Nanobody variants against a DUF721 domain-containing protein

The nanobody covered a patch of β-sheet on its target, a DUF721 domain-containing protein, together with a short loop and the side of a neighboring helix.

Target sequence: MKHIDTKSRINKTLCLKEELESFMNYIGLDSKMQELKIIEIWNECVGDAISNYSTPVGIRKNKLIVKAENAAWRYELSLKKEEIINNLNKKLKNKIIREIIFV

Starting nanobody: QLQLVESGGGLVQAGGSMRLSCAASGTISRYEVGWHRQAPGKQRELVARIIFHNTKYDDSVKGRFTISRDNTKNTVYLQMNSLKVEDTAVYYCAAAEITFEQDREDYDYWGQGTQVTVSS

Modelled complex:
Amino acid sequence: MKHIDTKSRINKTLCLKEELESFMNYIGLDSKMQELKIIEIWNECVGDAISNYSTPVGIRKNKLIVKAENAAWRYELSLKKEEIINNLNKKLKNKIIREIIFV
Amino acid sequence: QLQLVESGGGLVQAGGSMRLSCAASGTISRYEVGWHRQAPGKQRELVARIIFHNTKYDDSVKGRFTISRDNTKNTVYLQMNSLKVEDTAVYYCAAAEITFEQDREDYDYWGQGTQVTVSS
Repeated sequence: MKHIDTKSRINKTLCLKEELESFMNYIGLDSKMQELKIIEIWNECVGDAISNYSTPVGIRKNKLIVKAENAAWRYELSLKKEEIINNLNKKLKNKIIREIIFV
Repeated sequence: QLQLVESGGGLVQAGGSMRLSCAASGTISRYEVGWHRQAPGKQRELVARIIFHNTKYDDSVKGRFTISRDNTKNTVYLQMNSLKVEDTAVYYCAAAEITFEQDREDYDYWGQGTQVTVSS
């Protein structure tokens, strides 16, 4: 079927940056790209050593959910929670993250 | 679409115990799950919620209620002990997906509810 309206035409074309992002969102690639962006920001804020033992898994109600390798890392990172939140929000240029939950 | 089905409600005497179950049609481990309740004439309120292993409780139920999750059964539980008449309400299970796409404040999926009645 080749019925195309304005919405269908936009979803069909992937030659422009905006249309590529629309297609990626349709098949879930936008979610993967957003995941990679948040992981990149995390790594920049905490450094390579900490990022080898921790990774963001999502955001919920202004809470960043971060999986730590084990209980010892959860405890150590929790001690630095406020410093990490401040650095994350500086990178985001907004007070988007209000809490981190280490899991 | 994730489907949630509550069970375990009913009539219980004050001081008694009851366990509610919330069975999910899919993998529940990557969701925030909350138990809510609504008493007649009152607004619906969050009672307990679980994100992975992190739990949080309303002050009115702390020490008496316990939320837990069994990922192999895709089921979230609310164990209610030392029940009071004030706990009488319809209890709802709700879930929100944890994603990278955008921050969401509300729960996206709701069960039909199960009645809990605590008699004195």

All structures and all effects of sequence changes were computed predictions, not measurements. Each mutant was compared with the parent, meaning the best design up to that point. Numbering is sequential along each chain rather than by an antibody scheme, and residues belong to the nanobody unless assigned to the target.

1. The F100N change was predicted to compromise affinity severely. In the parent, F100 of CDR3 lay between target helix residues Q34, E35 and I38 and target strand residues P56, V57 and G58. The mutant could not be placed reliably, but a small, polar asparagine probably filled that space poorly.

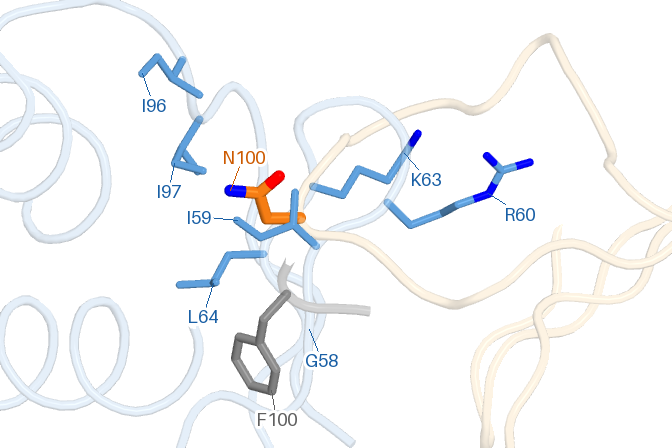
F100N overlaid on the parent's pose near target G58, I59 and R60, with the old side chain gray, the new one orange and target residues blue. Here and below, any dashes link polar atoms that lie close in one sampled model; only those that persist from model to model count as bonds in the text.

2. Given Y107R, the mutant was expected to bind far less well than the parent. Y107 in CDR3 had only grazed target R60 and K61, and the mutant's position was uncertain. So light a contact hardly explained the loss, although arginine may have been repelled by those basic residues.

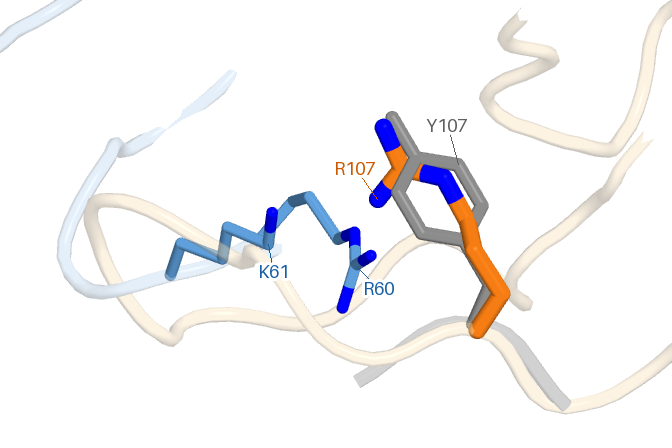
Y107R overlaid on the parent's pose, beside target R60 and K61.

3. T99D was scored as strongly affinity-reducing in the prediction. The backbone of T99 in CDR3 had hydrogen-bonded to that of target I59, as in paired β-strands. No dependable complex emerged for the mutant. Aspartate favors strand geometry less than threonine does and may have unsettled the pairing.

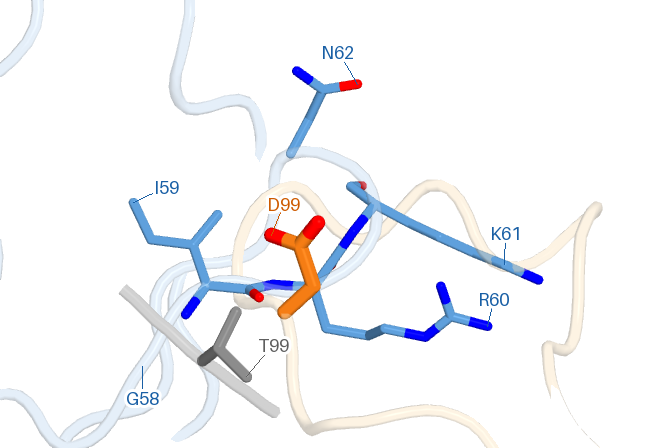
T99D overlaid on the parent's pose, near target G58, I59 and R60.

4. The D106Y change lowered predicted affinity. D106 in CDR3 had used its backbone to hydrogen-bond to target R60, and the mutant's binding mode was unresolved. Tyrosine may have disturbed the loop's shape or removed a useful negative charge near a basic surface.

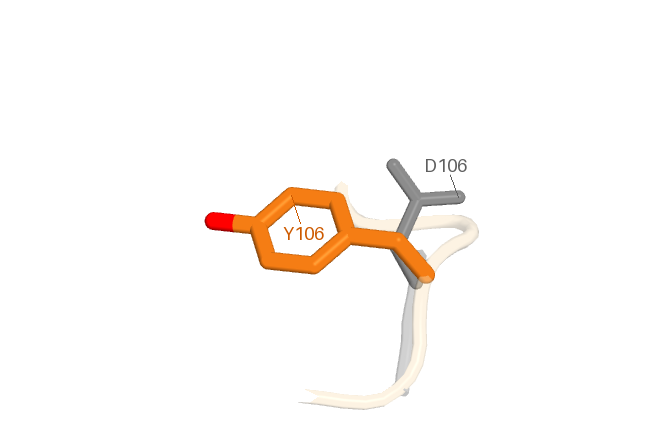
D106Y overlaid on the parent's pose, with no target residue close enough to draw.

5. With F100R, the mutant was expected to fall short of the parent in binding. No trustworthy placement replaced the ring's contacts with the target helix and strand. Arginine is large, so this result suggested that the site needed a nonpolar or aromatic surface as well as bulk.

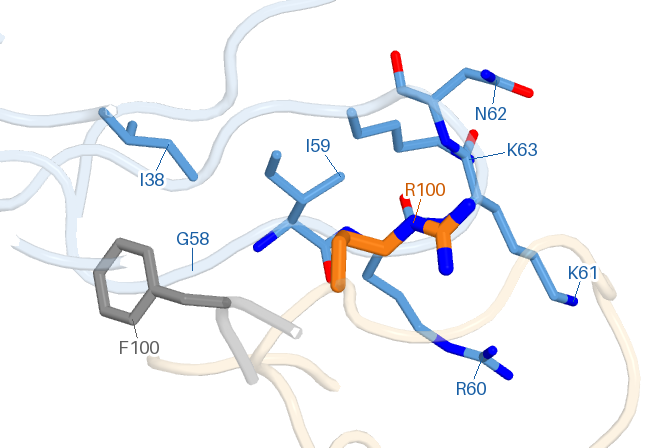
F100R overlaid on the parent's pose, near target I38, G58, I59 and R60.

6. The prediction for H53D was affinity-enhancing. Neither histidine nor aspartate at this CDR2 position touched the target consistently, so direct contacts did not explain the gain. Longer-range attraction to the target's basic residues was one possibility. This mutant became the parent.

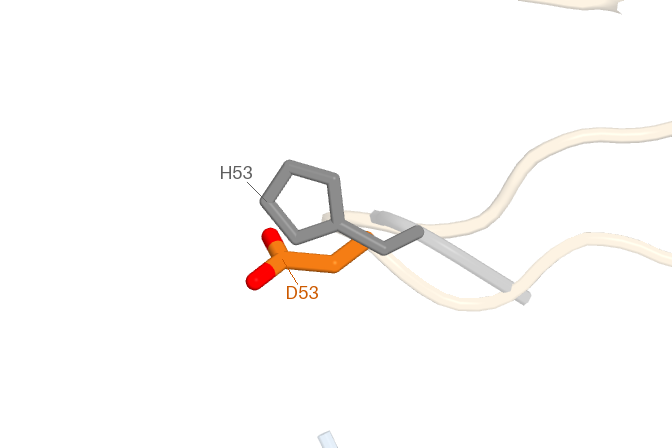
H53D, with no target residue close enough to draw.

7. The F100R change, repeated with D53 present, sharply reduced predicted affinity. The parent's F100 still rested on the same target helix and strand, while the mutant had no convincing docked position. The likely cost was again a charge where a nonpolar ring had been.

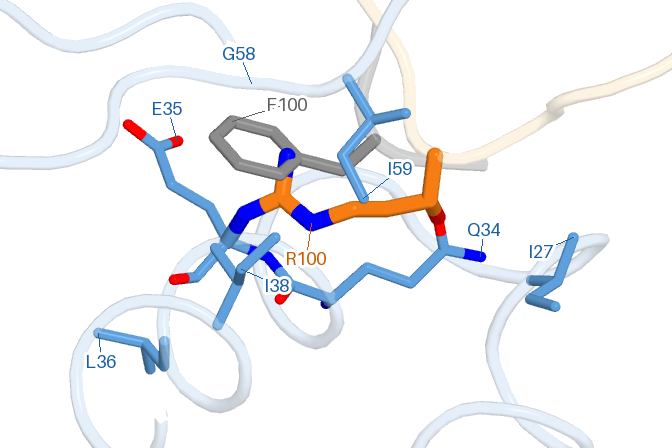
F100R with target Q34, E35, I38, G58 and I59.

8. Given F100K, binding was expected to fall far below the parent's. The modelled complex was too uncertain to show what replaced the phenylalanine contacts. Lysine, flexible and charged like arginine, presumably offered no broad face for target I38 and P56 to rest against.

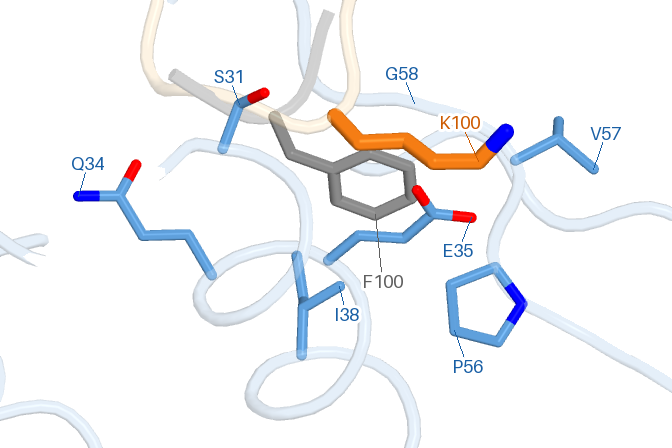
F100K with target Q34, E35, I38 and P56.

9. N54E was computed to be strongly affinity-reducing. N54 in CDR2 had lain against target I101, and the mutant's contacts could not be assigned. A longer, charged glutamate may have fitted poorly beside that hydrophobic strand residue.

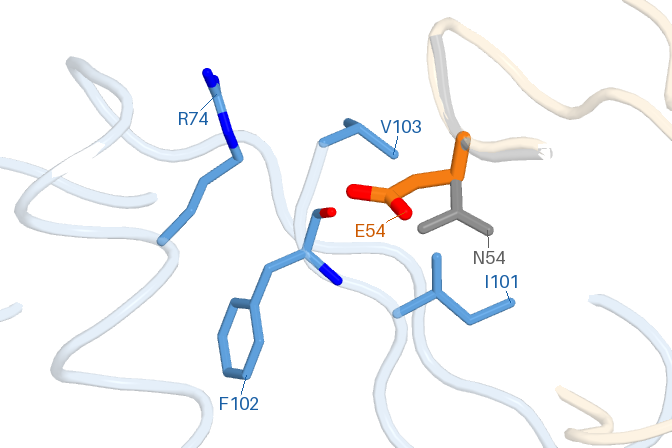
N54E overlaid on the parent's pose, near target R74, I101, F102 and V103.

10. The E32T change weakened predicted binding. E32 in CDR1 had rested against target R60 and formed a salt bridge with it, whereas the short, neutral threonine made no lasting contact. F52 also lost its contact with target I65, as did I98 with target G58, suggesting that the bridge helped seat the other loops.

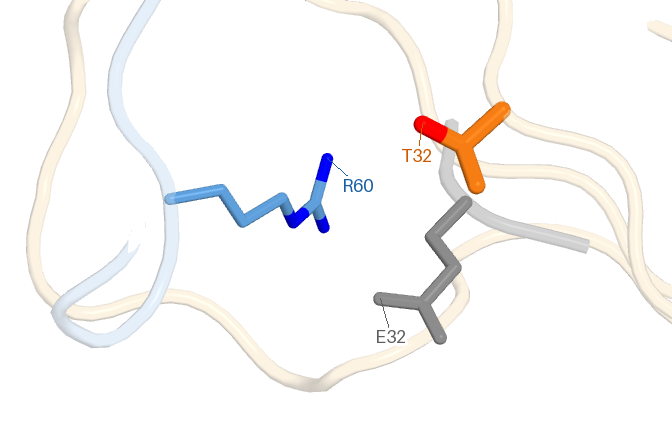
E32T beside target R60.

11. Given F100W, the mutant was expected to surpass the parent in binding by a wide margin. Tryptophan touched the same target residues, Q34, E35, I38, P56, V57 and G58, and its larger ring probably filled the space more completely. D53 gained a salt bridge with target R74 and contact with target V103, while E101 lost its backbone hydrogen bond to target Q34. The new parent carried H53D and F100W.

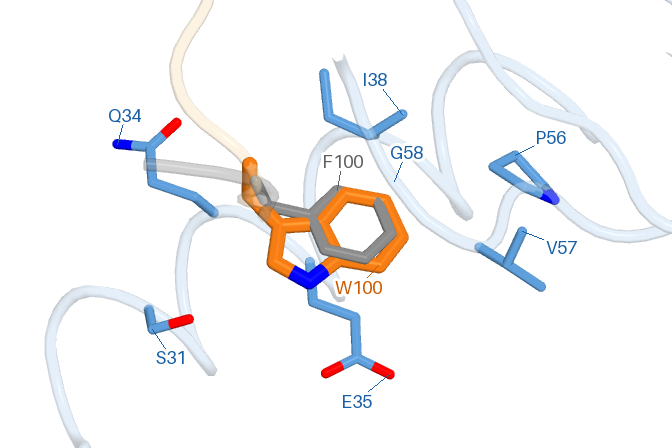
F100W with target Q34, E35, I38, P56, V57 and G58.

12. The prediction for E101W was affinity-reducing. E101 in CDR3 had sat near the like charge of target D30, and tryptophan instead leaned on target S31 and Q34. That exchange looked favorable locally, but A96 lost contact with target R60, so the extra bulk may have shifted the loop.

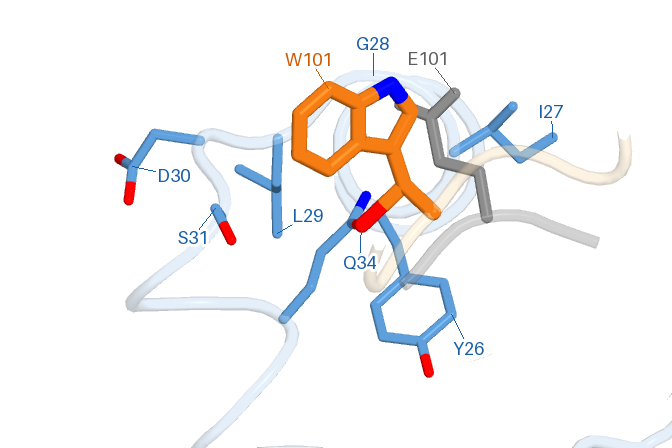
E101W with target D30, S31 and Q34.

13. The Q102F change greatly boosted predicted affinity. Q102 in CDR3 had touched target I59, K95 and I96 and hydrogen-bonded to the backbone of the last. Phenylalanine gave up that bond and settled among target Y26, I38, I59, N62, I96 and I97, a largely hydrophobic group that probably suited a ring better than an amide. E32 gained a salt bridge with target K61, although R49 and K56 came near the like charge of target K63. Q102F joined H53D and F100W in the parent.

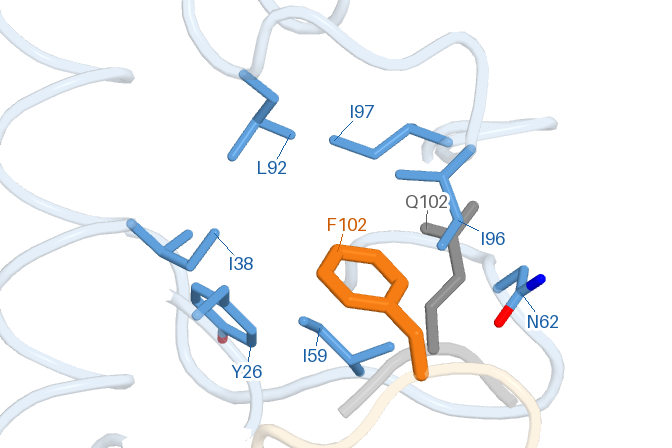
Q102F with target Y26, I38, I59, I96 and I97.

14. With E32R, the mutant was expected to trail the parent badly in binding. E32 had bridged target R60 and K61, and the mutant found no reliable position. Reversing the charge probably turned attraction into repulsion, consistent with the milder loss from neutral threonine in an earlier parent.

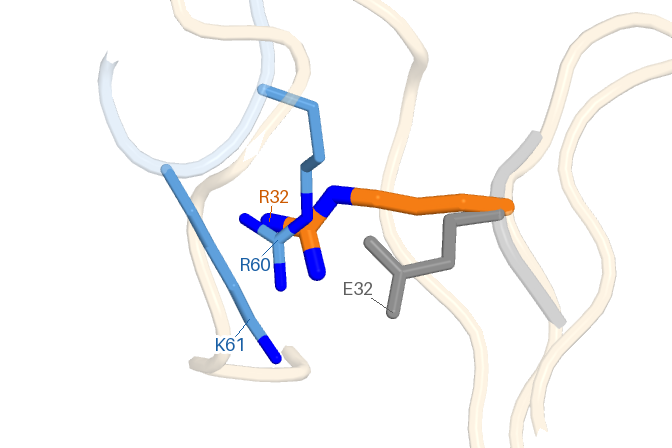
E32R overlaid on the parent's pose, beside target R60 and K61.

15. I98M was modelled as affinity-reducing. Methionine at this CDR3 position kept isoleucine's contacts with target G58 and I65. However, the salt bridges from E32 to target K61 and from D53 to target R74 disappeared, along with the like-charge approach of K56 to target K63. The stiffer, branched isoleucine may have held the interface in better alignment.

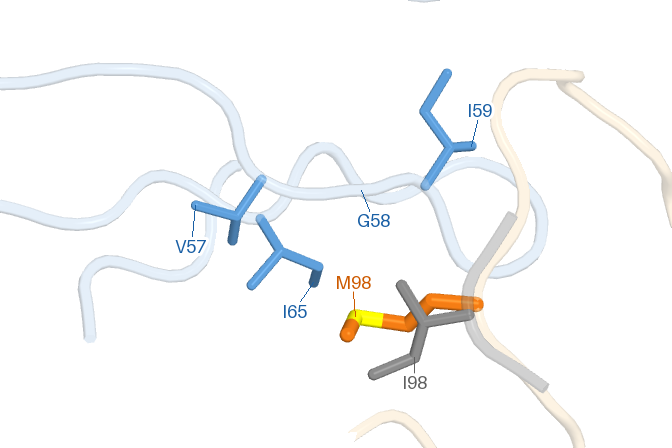
I98M with target V57, G58, I59 and I65.

16. The F102M change compromised predicted affinity. Methionine still touched target Y26, I59, I96 and I97 but no longer reached target I38 or N62, and Y107 lost a hydrogen bond to target K61. Hydrophobicity alone apparently could not replace the breadth of the ring.

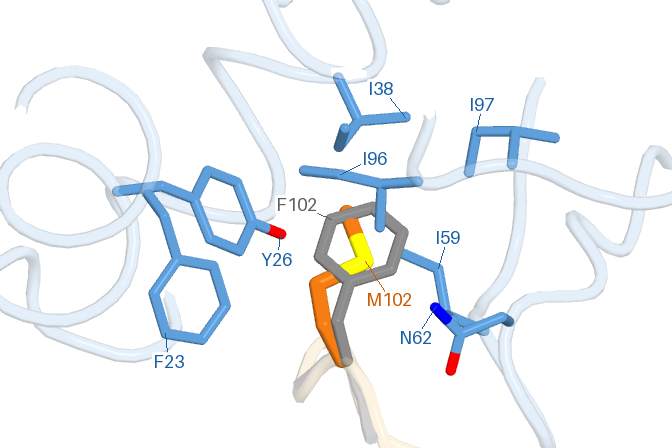
F102M with target Y26, I38, I59, I96 and I97.

17. Given D103T, the mutant was expected to bind about as well as the parent. D103 in CDR3 had hydrogen-bonded to target N62, whereas threonine paired its backbone with that of target K61. I98 gained contact with target R60, and D106 replaced E32 as the salt-bridge partner of target K61. F102 lost contact with target N62, and R104 lost its backbone hydrogen bond to target R60. Gains and losses seemed to cancel, and the change was not kept.

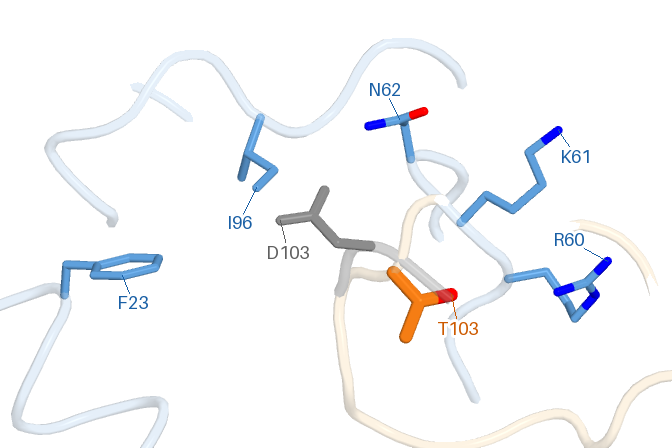
D103T with target R60, K61 and N62.

The best design overall was mutant 13, which carried H53D, F100W and Q102F. Its interface was modelled with confidence, and its predicted binding was far better than that of the starting nanobody.

Final nanobody: QLQLVESGGGLVQAGGSMRLSCAASGTISRYEVGWHRQAPGKQRELVARIIFDNTKYDDSVKGRFTISRDNTKNTVYLQMNSLKVEDTAVYYCAAAEITWEFDREDYDYWGQGTQVTVSS

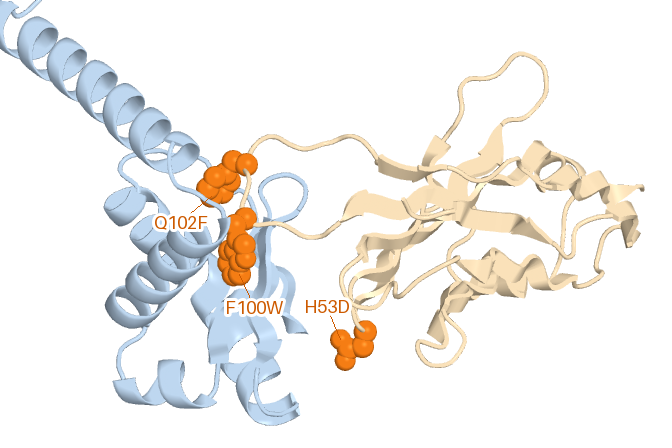
The final complex, with the target pale blue, the nanobody pale orange and the side chains that differ from the start as orange spheres.

The predictions favored a CDR3 with two aromatic anchors: tryptophan at 100, between the target helix and strand, and phenylalanine at 102, among target Y26 and the nearby isoleucines. They preferred branched residues just before these, with I98 against target G58 and I65 and T99 paired with target I59. They also favored acidic residues at 32, facing target R60 and K61, and at 53, facing target R74, and preferred aspartate to tyrosine at 106. Position 103 accepted aspartate or threonine. The predictions argued against small polar or basic side chains at 100, arginine at 32 or 107, glutamate at 54, tryptophan at 101, and methionine at 98 or 102.